Side-chain changes in a minibinder against a YCII-related domain

The target was a YCII-related domain-containing protein from Ktedonobacteria, possibly one domain of a longer chain. The site comprised a mostly helical surface and nearby loops.

Target sequence: MLFAFFYTPGPNWLPGKSVNEQPLQHHVGYMLQQHAQGKVAIAGPLVDNAGGLNVFRTETLEEAQAIMAHDPAITQGVCVGEIHPWFPLIIADLPDANNVPGA

Starting binder, 91 residues: GEEKVSKEEFQELFSSGPQANSPALKYLHWLYFNDEDGESEFDKETAKKLKKSKLSAKQLDALFAEASEESDDMEEVAEIFKEAVEEALNQ

Co-folded model of the target and the binder:
């Protein structure tokens, strides 16, 4: 199943700073671990500094909720997270997706 | 002094080859070069060795994940990662 994770600024987000200036280093490491486990379909920051968008592939909603509950972006209060089950009605070729499709 | 990798030279590291589309390298590229005065911690010698190596994107991502647990300071994490990459290239 696919679940969309919407990240927005939380109580510990640094005001007036871009997303790459936020203390998200632990979150980035966490995301790389989830990616290595095959759980990440799409992930990246919103370039207007509004937050981030990740899509996870898990078997259950409970598993997706556990991923967010342990996410350092959420536990450290940098972001607030929202989970929605997502149906991939249209998936098109993306420039970066054609380079390394999980090879 | 050491010559540092330009924005375009750094981007080449994840544009093709074994490190293609590495999330760790793409994140560092964005971290280093998001503003006009940004500079990479990688020198040109390290970049050349990495580009010619068989070190994979997955191995780089694992090294970055380990570095991210060692410091609460983003700049220090990036330096720890660079040092780990240099060590891996010497094996």

All structures and binding effects described here were computed, and none was measured. Each trial was made on the best design so far, called the baseline.

Trial 1 changed serine 68 to arginine and aspartate 72 to threonine: a much worse binder, by prediction. Ser68, in binder helix 4, had hydrogen-bonded through its backbone to target His26, while Asp72, in the following loop, had bonded to target Gln25 and His26. The variant could not be placed reliably on the target. Added bulk or loss of the carboxylate may have disrupted these bonds.

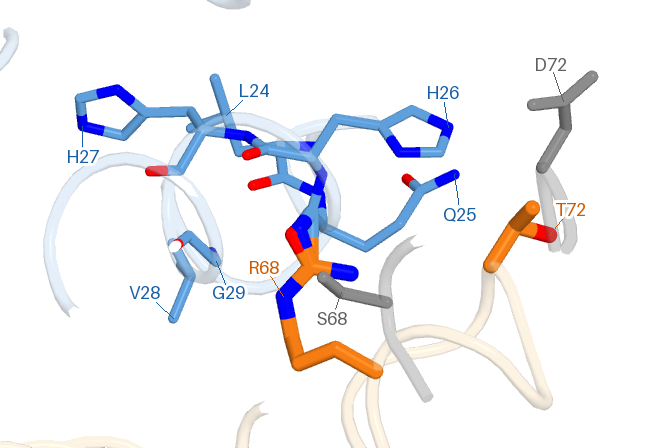
Serine 68 to arginine and aspartate 72 to threonine beside target Gln25 and His26, with old side chains gray, new ones orange and target residues blue. Here and below, any dashes link polar atoms that lie close in one sampled model; a bond that most other predictions lack is treated as absent in the text.

In trial 2, with proline 23 to aspartate, predicted binding went down. Pro23, in binder helix 2, had rested against target Leu32, and the variant had no dependable bound position. A charged group was probably a poor partner for that hydrophobic side chain.

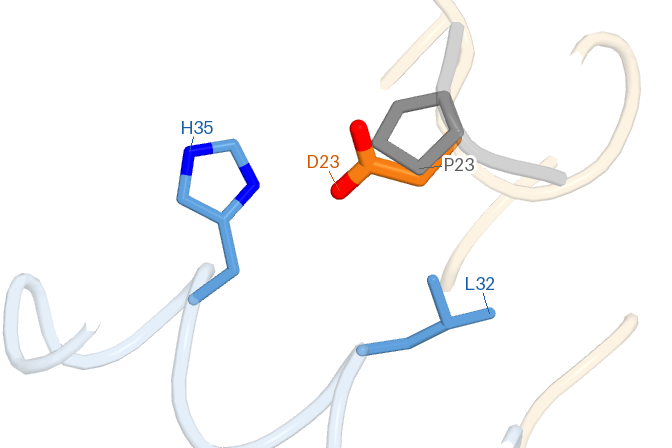
Proline 23 to aspartate, with target Leu32 and His35.

Carrying lysine 26 to leucine, serine 68 to leucine and glutamate 69 to arginine, the trial 3 design was probably a far weaker binder than the baseline. Binder Lys26 had made no lasting contact, but Ser68 and Glu69 had hydrogen-bonded to target His26 and Gln33, respectively. No clear binding arrangement emerged, and no single change could be blamed.

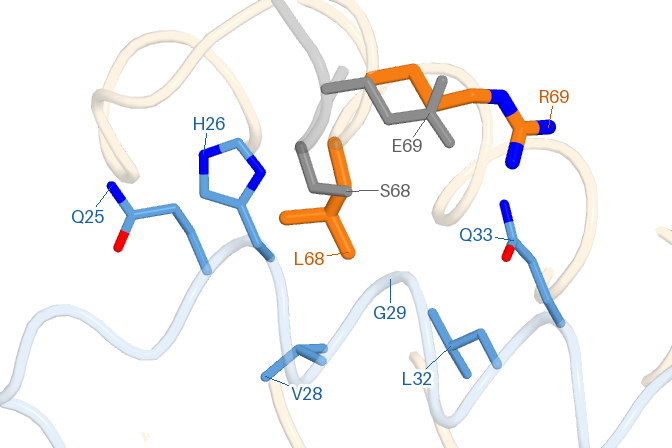
Serine 68 to leucine and glutamate 69 to arginine, with target His26, Gly29 and Gln33.

In trial 4, aspartate 61 to phenylalanine, aspartate 73 to proline and methionine 74 to arginine were expected to weaken the complex greatly. Binder Asp61 in helix 4 had lain against target Leu32, loop residue Asp73 had grazed target Gln25, and Met74 in helix 5 had packed on that glutamine. Placement became uncertain, perhaps through crowding or a stiffened loop.

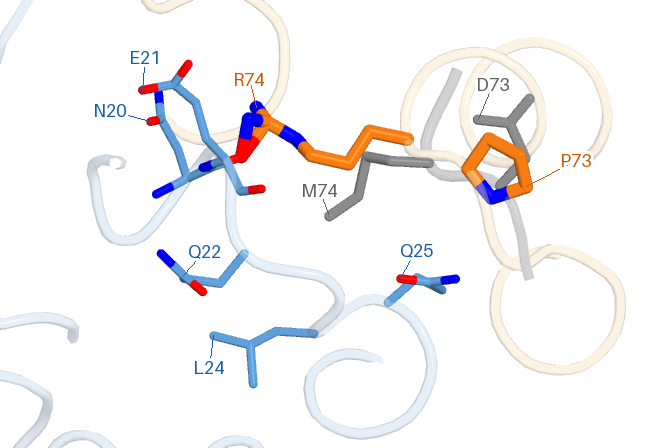
Methionine 74 to arginine and aspartate 73 to proline, with target Glu21, Gln22 and Gln25.

Trial 5, alanine 65 to asparagine, was an affinity-reducing change in the model. Ala65, in binder helix 4, had sat against target Gly29, and the variant found no well-defined position. Glycine lets a neighboring helix approach closely, so there was probably little room for a larger, polar group.

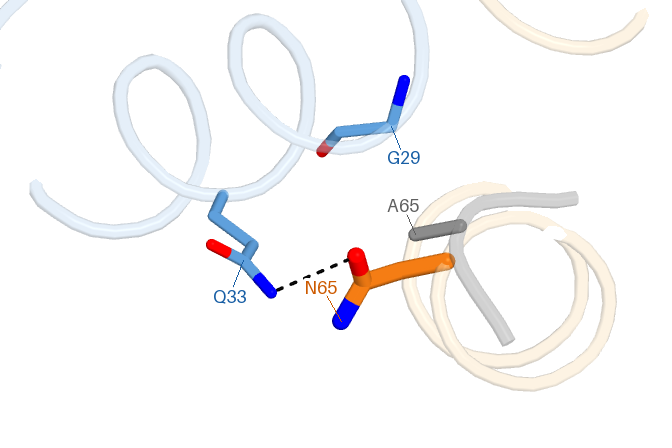
Alanine 65 to asparagine, with target Gly29 and Gln33.

With aspartate 61 to asparagine and phenylalanine 64 to tyrosine in trial 6, predicted binding held about steady. Binder Asn61 still met target Leu32, and Tyr64, also in helix 4, kept the ring's contacts with target Val28 and Leu32. Both changes roughly preserved shape, and the charge at position 61 appeared dispensable. The baseline was retained.

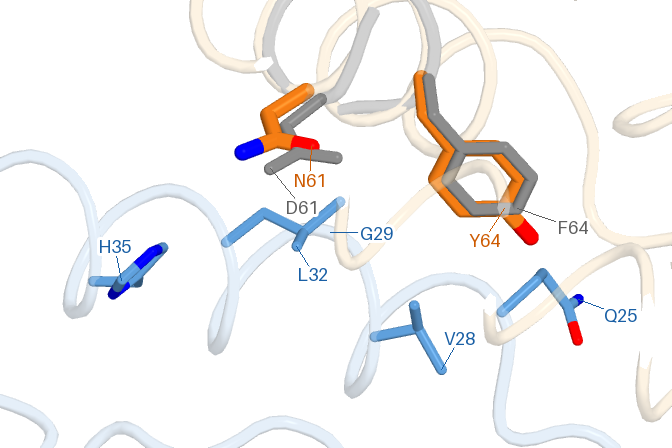
Phenylalanine 64 to tyrosine and aspartate 61 to asparagine, with target Val28 and Leu32.

Trial 7 changed lysine 26 to arginine and aspartate 61 to glutamate: a much worse predicted binder. Although both charges were conserved, the complex could not be modelled with confidence. Of the two original binder residues, only Asp61 had held a steady contact, with target Leu32, so the extra length there was a plausible but unproven cause.

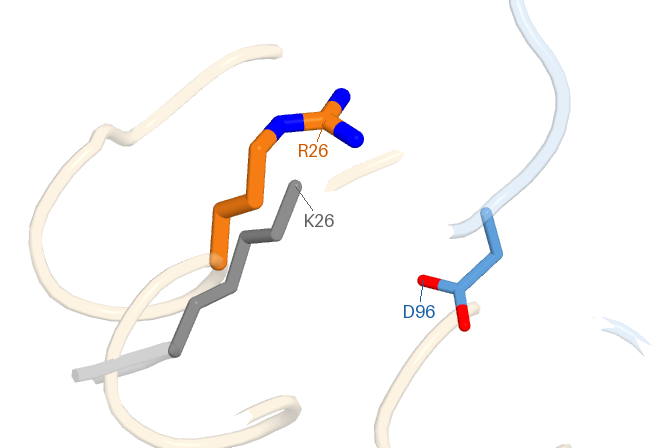
Lysine 26 to arginine, with target Asp96.

In trial 8, with glutamate 69 to methionine, computed binding stayed about level. Binder Met69 only brushed target Gln33, where the glutamate had formed a hydrogen bond. That bond apparently contributed little, and the change was not kept.

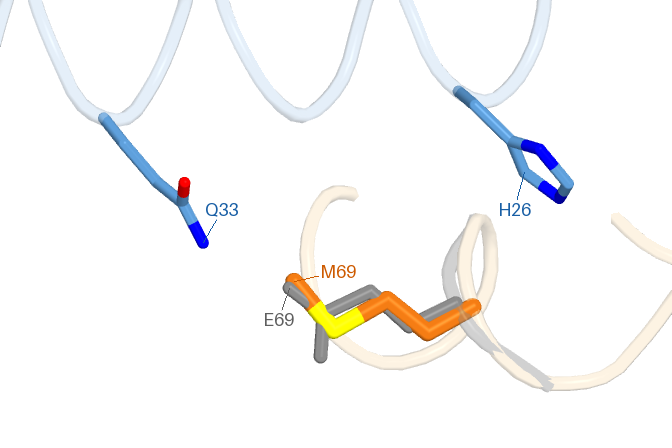
Glutamate 69 to methionine, with target His26 and Gln33.

Carrying aspartate 61 to proline, the trial 9 design was probably a far weaker binder than the baseline. Asp61 had touched target Leu32, whereas the variant lacked a credible bound position. Proline has no backbone amide hydrogen and may have distorted binder helix 4.

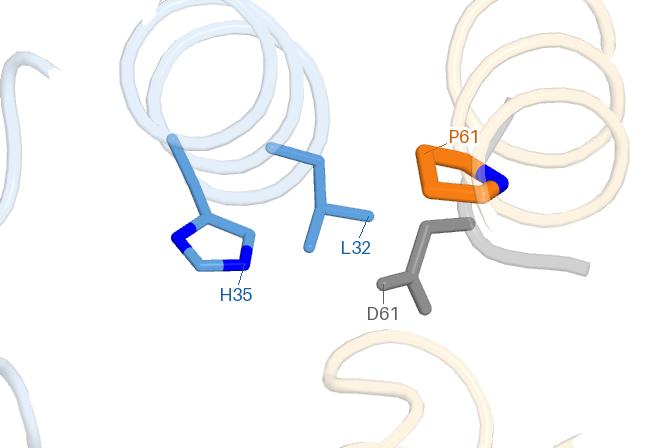
Aspartate 61 to proline, with target Leu32 and His35.

In trial 10, lysine 26, phenylalanine 64 and serine 68, each changed to asparagine, were expected to weaken the complex severely. The binder could no longer be positioned with any certainty. Replacing the hydrophobic ring that covered target Val28 and Leu32 was one likely cost, and altering Ser68 beside target His26 may have been another.

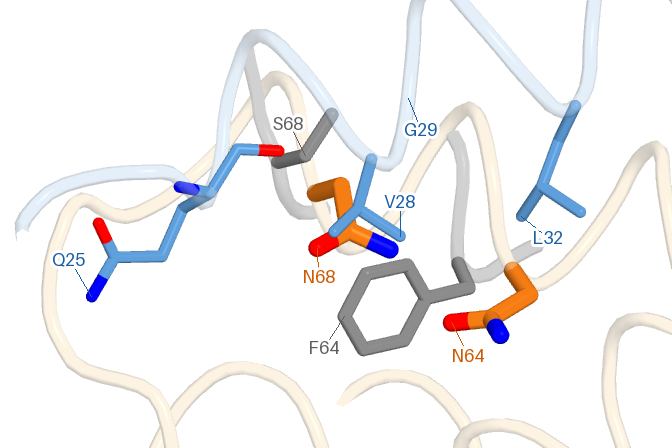
Serine 68 and phenylalanine 64 to asparagine, with target Gln25, Val28, Gly29 and Leu32.

Trial 11 combined leucine 28 to isoleucine, tryptophan 30 to glycine and glutamate 69 to tryptophan, and was predicted to enhance affinity. Binder position 28, in helix 2, had no steady contact before or after. Nearby Trp30 had packed on target Val19, Asn20 and Pro45 and formed a backbone hydrogen bond to Asn20, which Gly30 merely skimmed. Binder Leu31 and Asn34 also lost Asn20, while Tyr27 gained target Gln25. Trp69 exchanged the bond to target Gln33 for packing on His26 and Pro72, rings well suited to a broad indole. This may have outweighed the losses, although no change was isolated. All three entered the baseline.

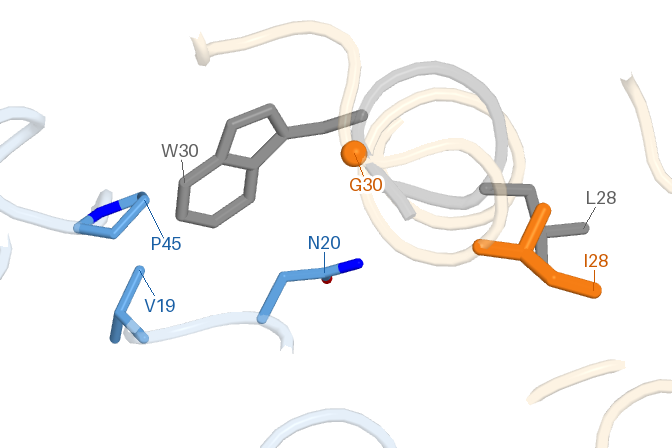
Tryptophan 30 to glycine and leucine 28 to isoleucine, with target Val19, Asn20 and Pro45.

With phenylalanine 64 to leucine in trial 12, predicted binding improved, and the change was kept. Binder Leu64 retained target Leu32 but not Val28. Binder Ala65 now reached Leu32 too, while Tyr27 left target Gln25. A smaller side chain that was still hydrophobic may have let helix 4 settle more closely against Leu32.

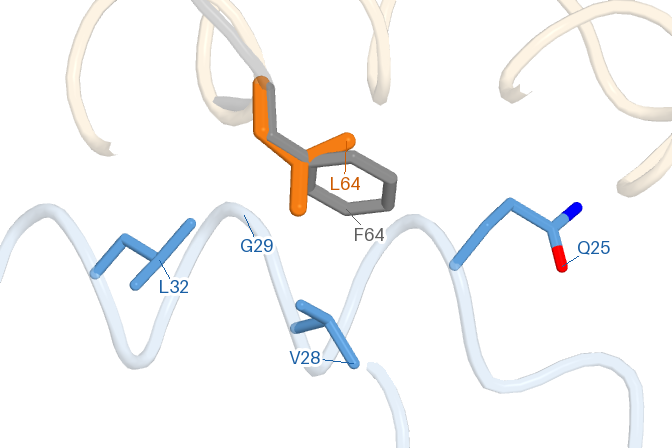
Phenylalanine 64 to leucine, with target Val28 and Leu32.

Trial 13 changed glutamate 8 to arginine and tryptophan 69 to tyrosine: a much worse binder in the calculation. Binder position 8, in helix 1, made no lasting contact in either form. Tyr69 left target His26 and Pro72 to pack on Gly29 and Gln33 and hydrogen-bond to the Tyr30 backbone. These contacts seemed a poor substitute, though the charge reversal at position 8 could also have mattered.

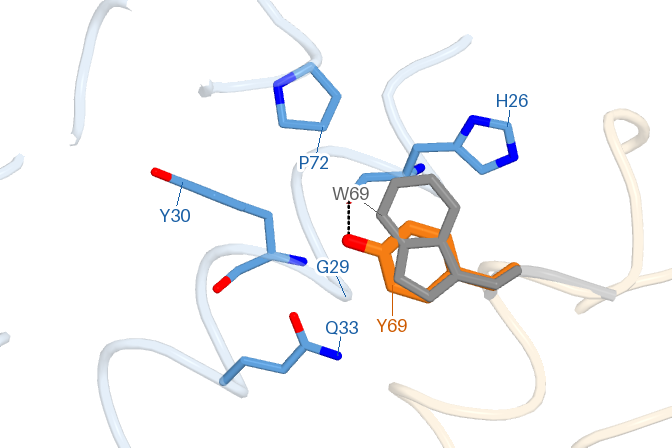
Tryptophan 69 to tyrosine, with target His26, Gly29, Tyr30, Gln33 and Pro72.

In trial 14, with asparagine 34 to arginine and aspartate 35 to tyrosine, modelled binding went up. In the baseline, Asn34 of binder helix 2 had hydrogen-bonded to target Ser18 and Glu21 and packed on the latter. Arg34 instead packed on Asn20 and Glu21, and loop residue Tyr35 joined it against Glu21, where Asp35 had made no steady contact. Binder Gln11 gained a hydrogen bond to the target Asn98 backbone, and Ala65 lost target Leu32. Adding a positive charge and removing a negative one plausibly suited the acidic Glu21. Both changes were carried forward.

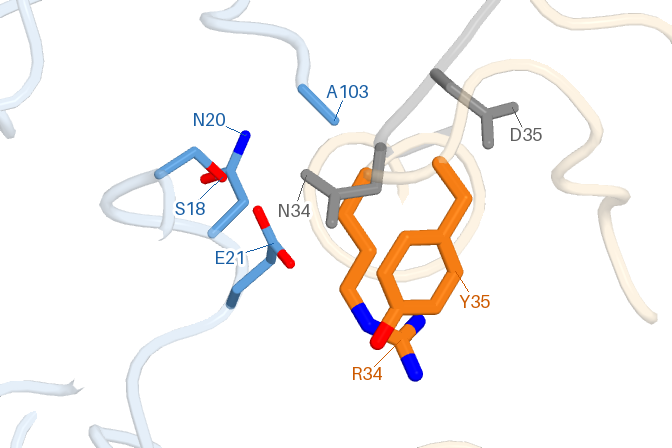
Asparagine 34 to arginine and aspartate 35 to tyrosine, with target Ser18, Asn20 and Glu21.

Carrying aspartate 61 to leucine and tryptophan 69 to phenylalanine, the trial 15 design was probably a far weaker binder than the baseline. No trustworthy complex was obtained. The smaller ring may have covered target His26 and Pro72 poorly, or leucine may have fitted badly beside target Leu32.

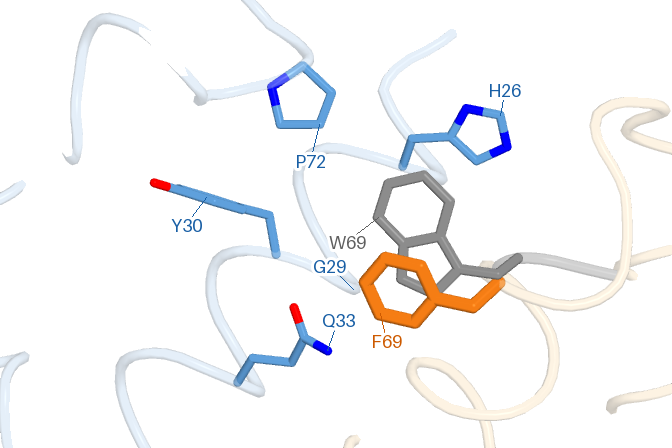
Tryptophan 69 to phenylalanine, with target His26 and Pro72.

In trial 16, histidine 29 to asparagine was expected to weaken the complex greatly. His29, in binder helix 2, had packed on Val100 in a target loop, whereas Asn29 held no steady contact. Binder Tyr35 also lost target Glu21, although Ala65 regained Leu32. The histidine ring probably offered the valine a surface that the smaller amide could not.

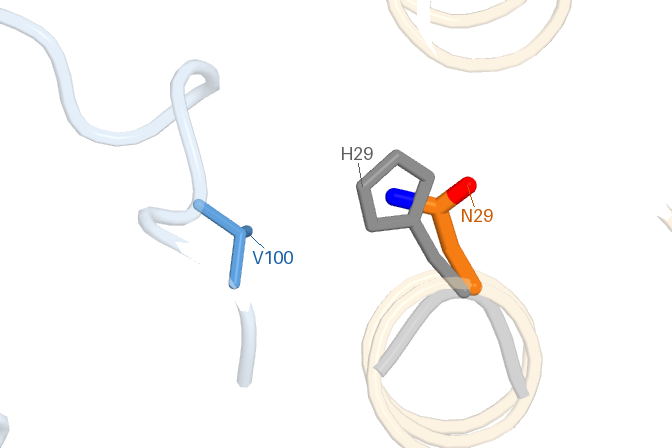
Histidine 29 to asparagine, with target Val100.

The best design was that of trial 14, which also carried the changes from trials 11 and 12. It was predicted to bind far better than the starting design, with a confidently modelled interface.

Final sequence: GEEKVSKEEFQELFSSGPQANSPALKYIHGLYFRYEDGESEFDKETAKKLKKSKLSAKQLDALLAEASWESDDMEEVAEIFKEAVEEALNQ

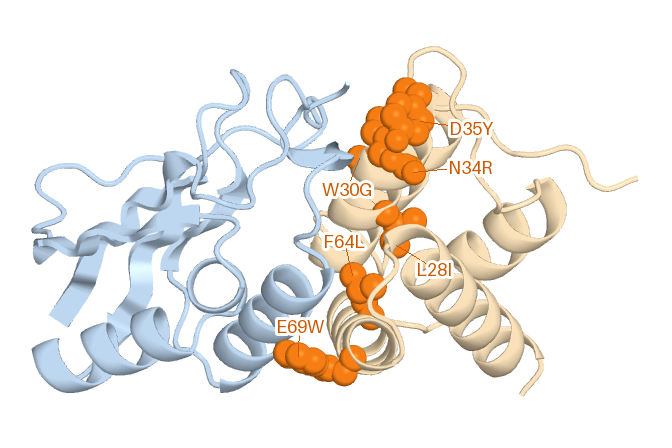
The whole final complex, with the target pale blue, the binder pale orange and side chains that differ from the start as orange spheres.

Overall, the predictions favored nonpolar cover for target Leu32 from binder Pro23 and Leu64, a short aspartate or asparagine at 61, and a small alanine at 65. Around target Gln25 and His26, they favored keeping binder Ser68, Asp72 and Met74, with tryptophan at 69 spanning His26 and Pro72, although this evidence came from combined changes. Binder Arg34 and Tyr35 were favored as a pair against target Glu21, as was the His29 ring against target Val100, which Phe14 also contacted. The predictions disfavored aspartate at 23, asparagine at 29 or 65, and proline at 61. Larger side chains at 61 or 68 and smaller aromatic rings at 69 also fared badly, but were tested only alongside other changes.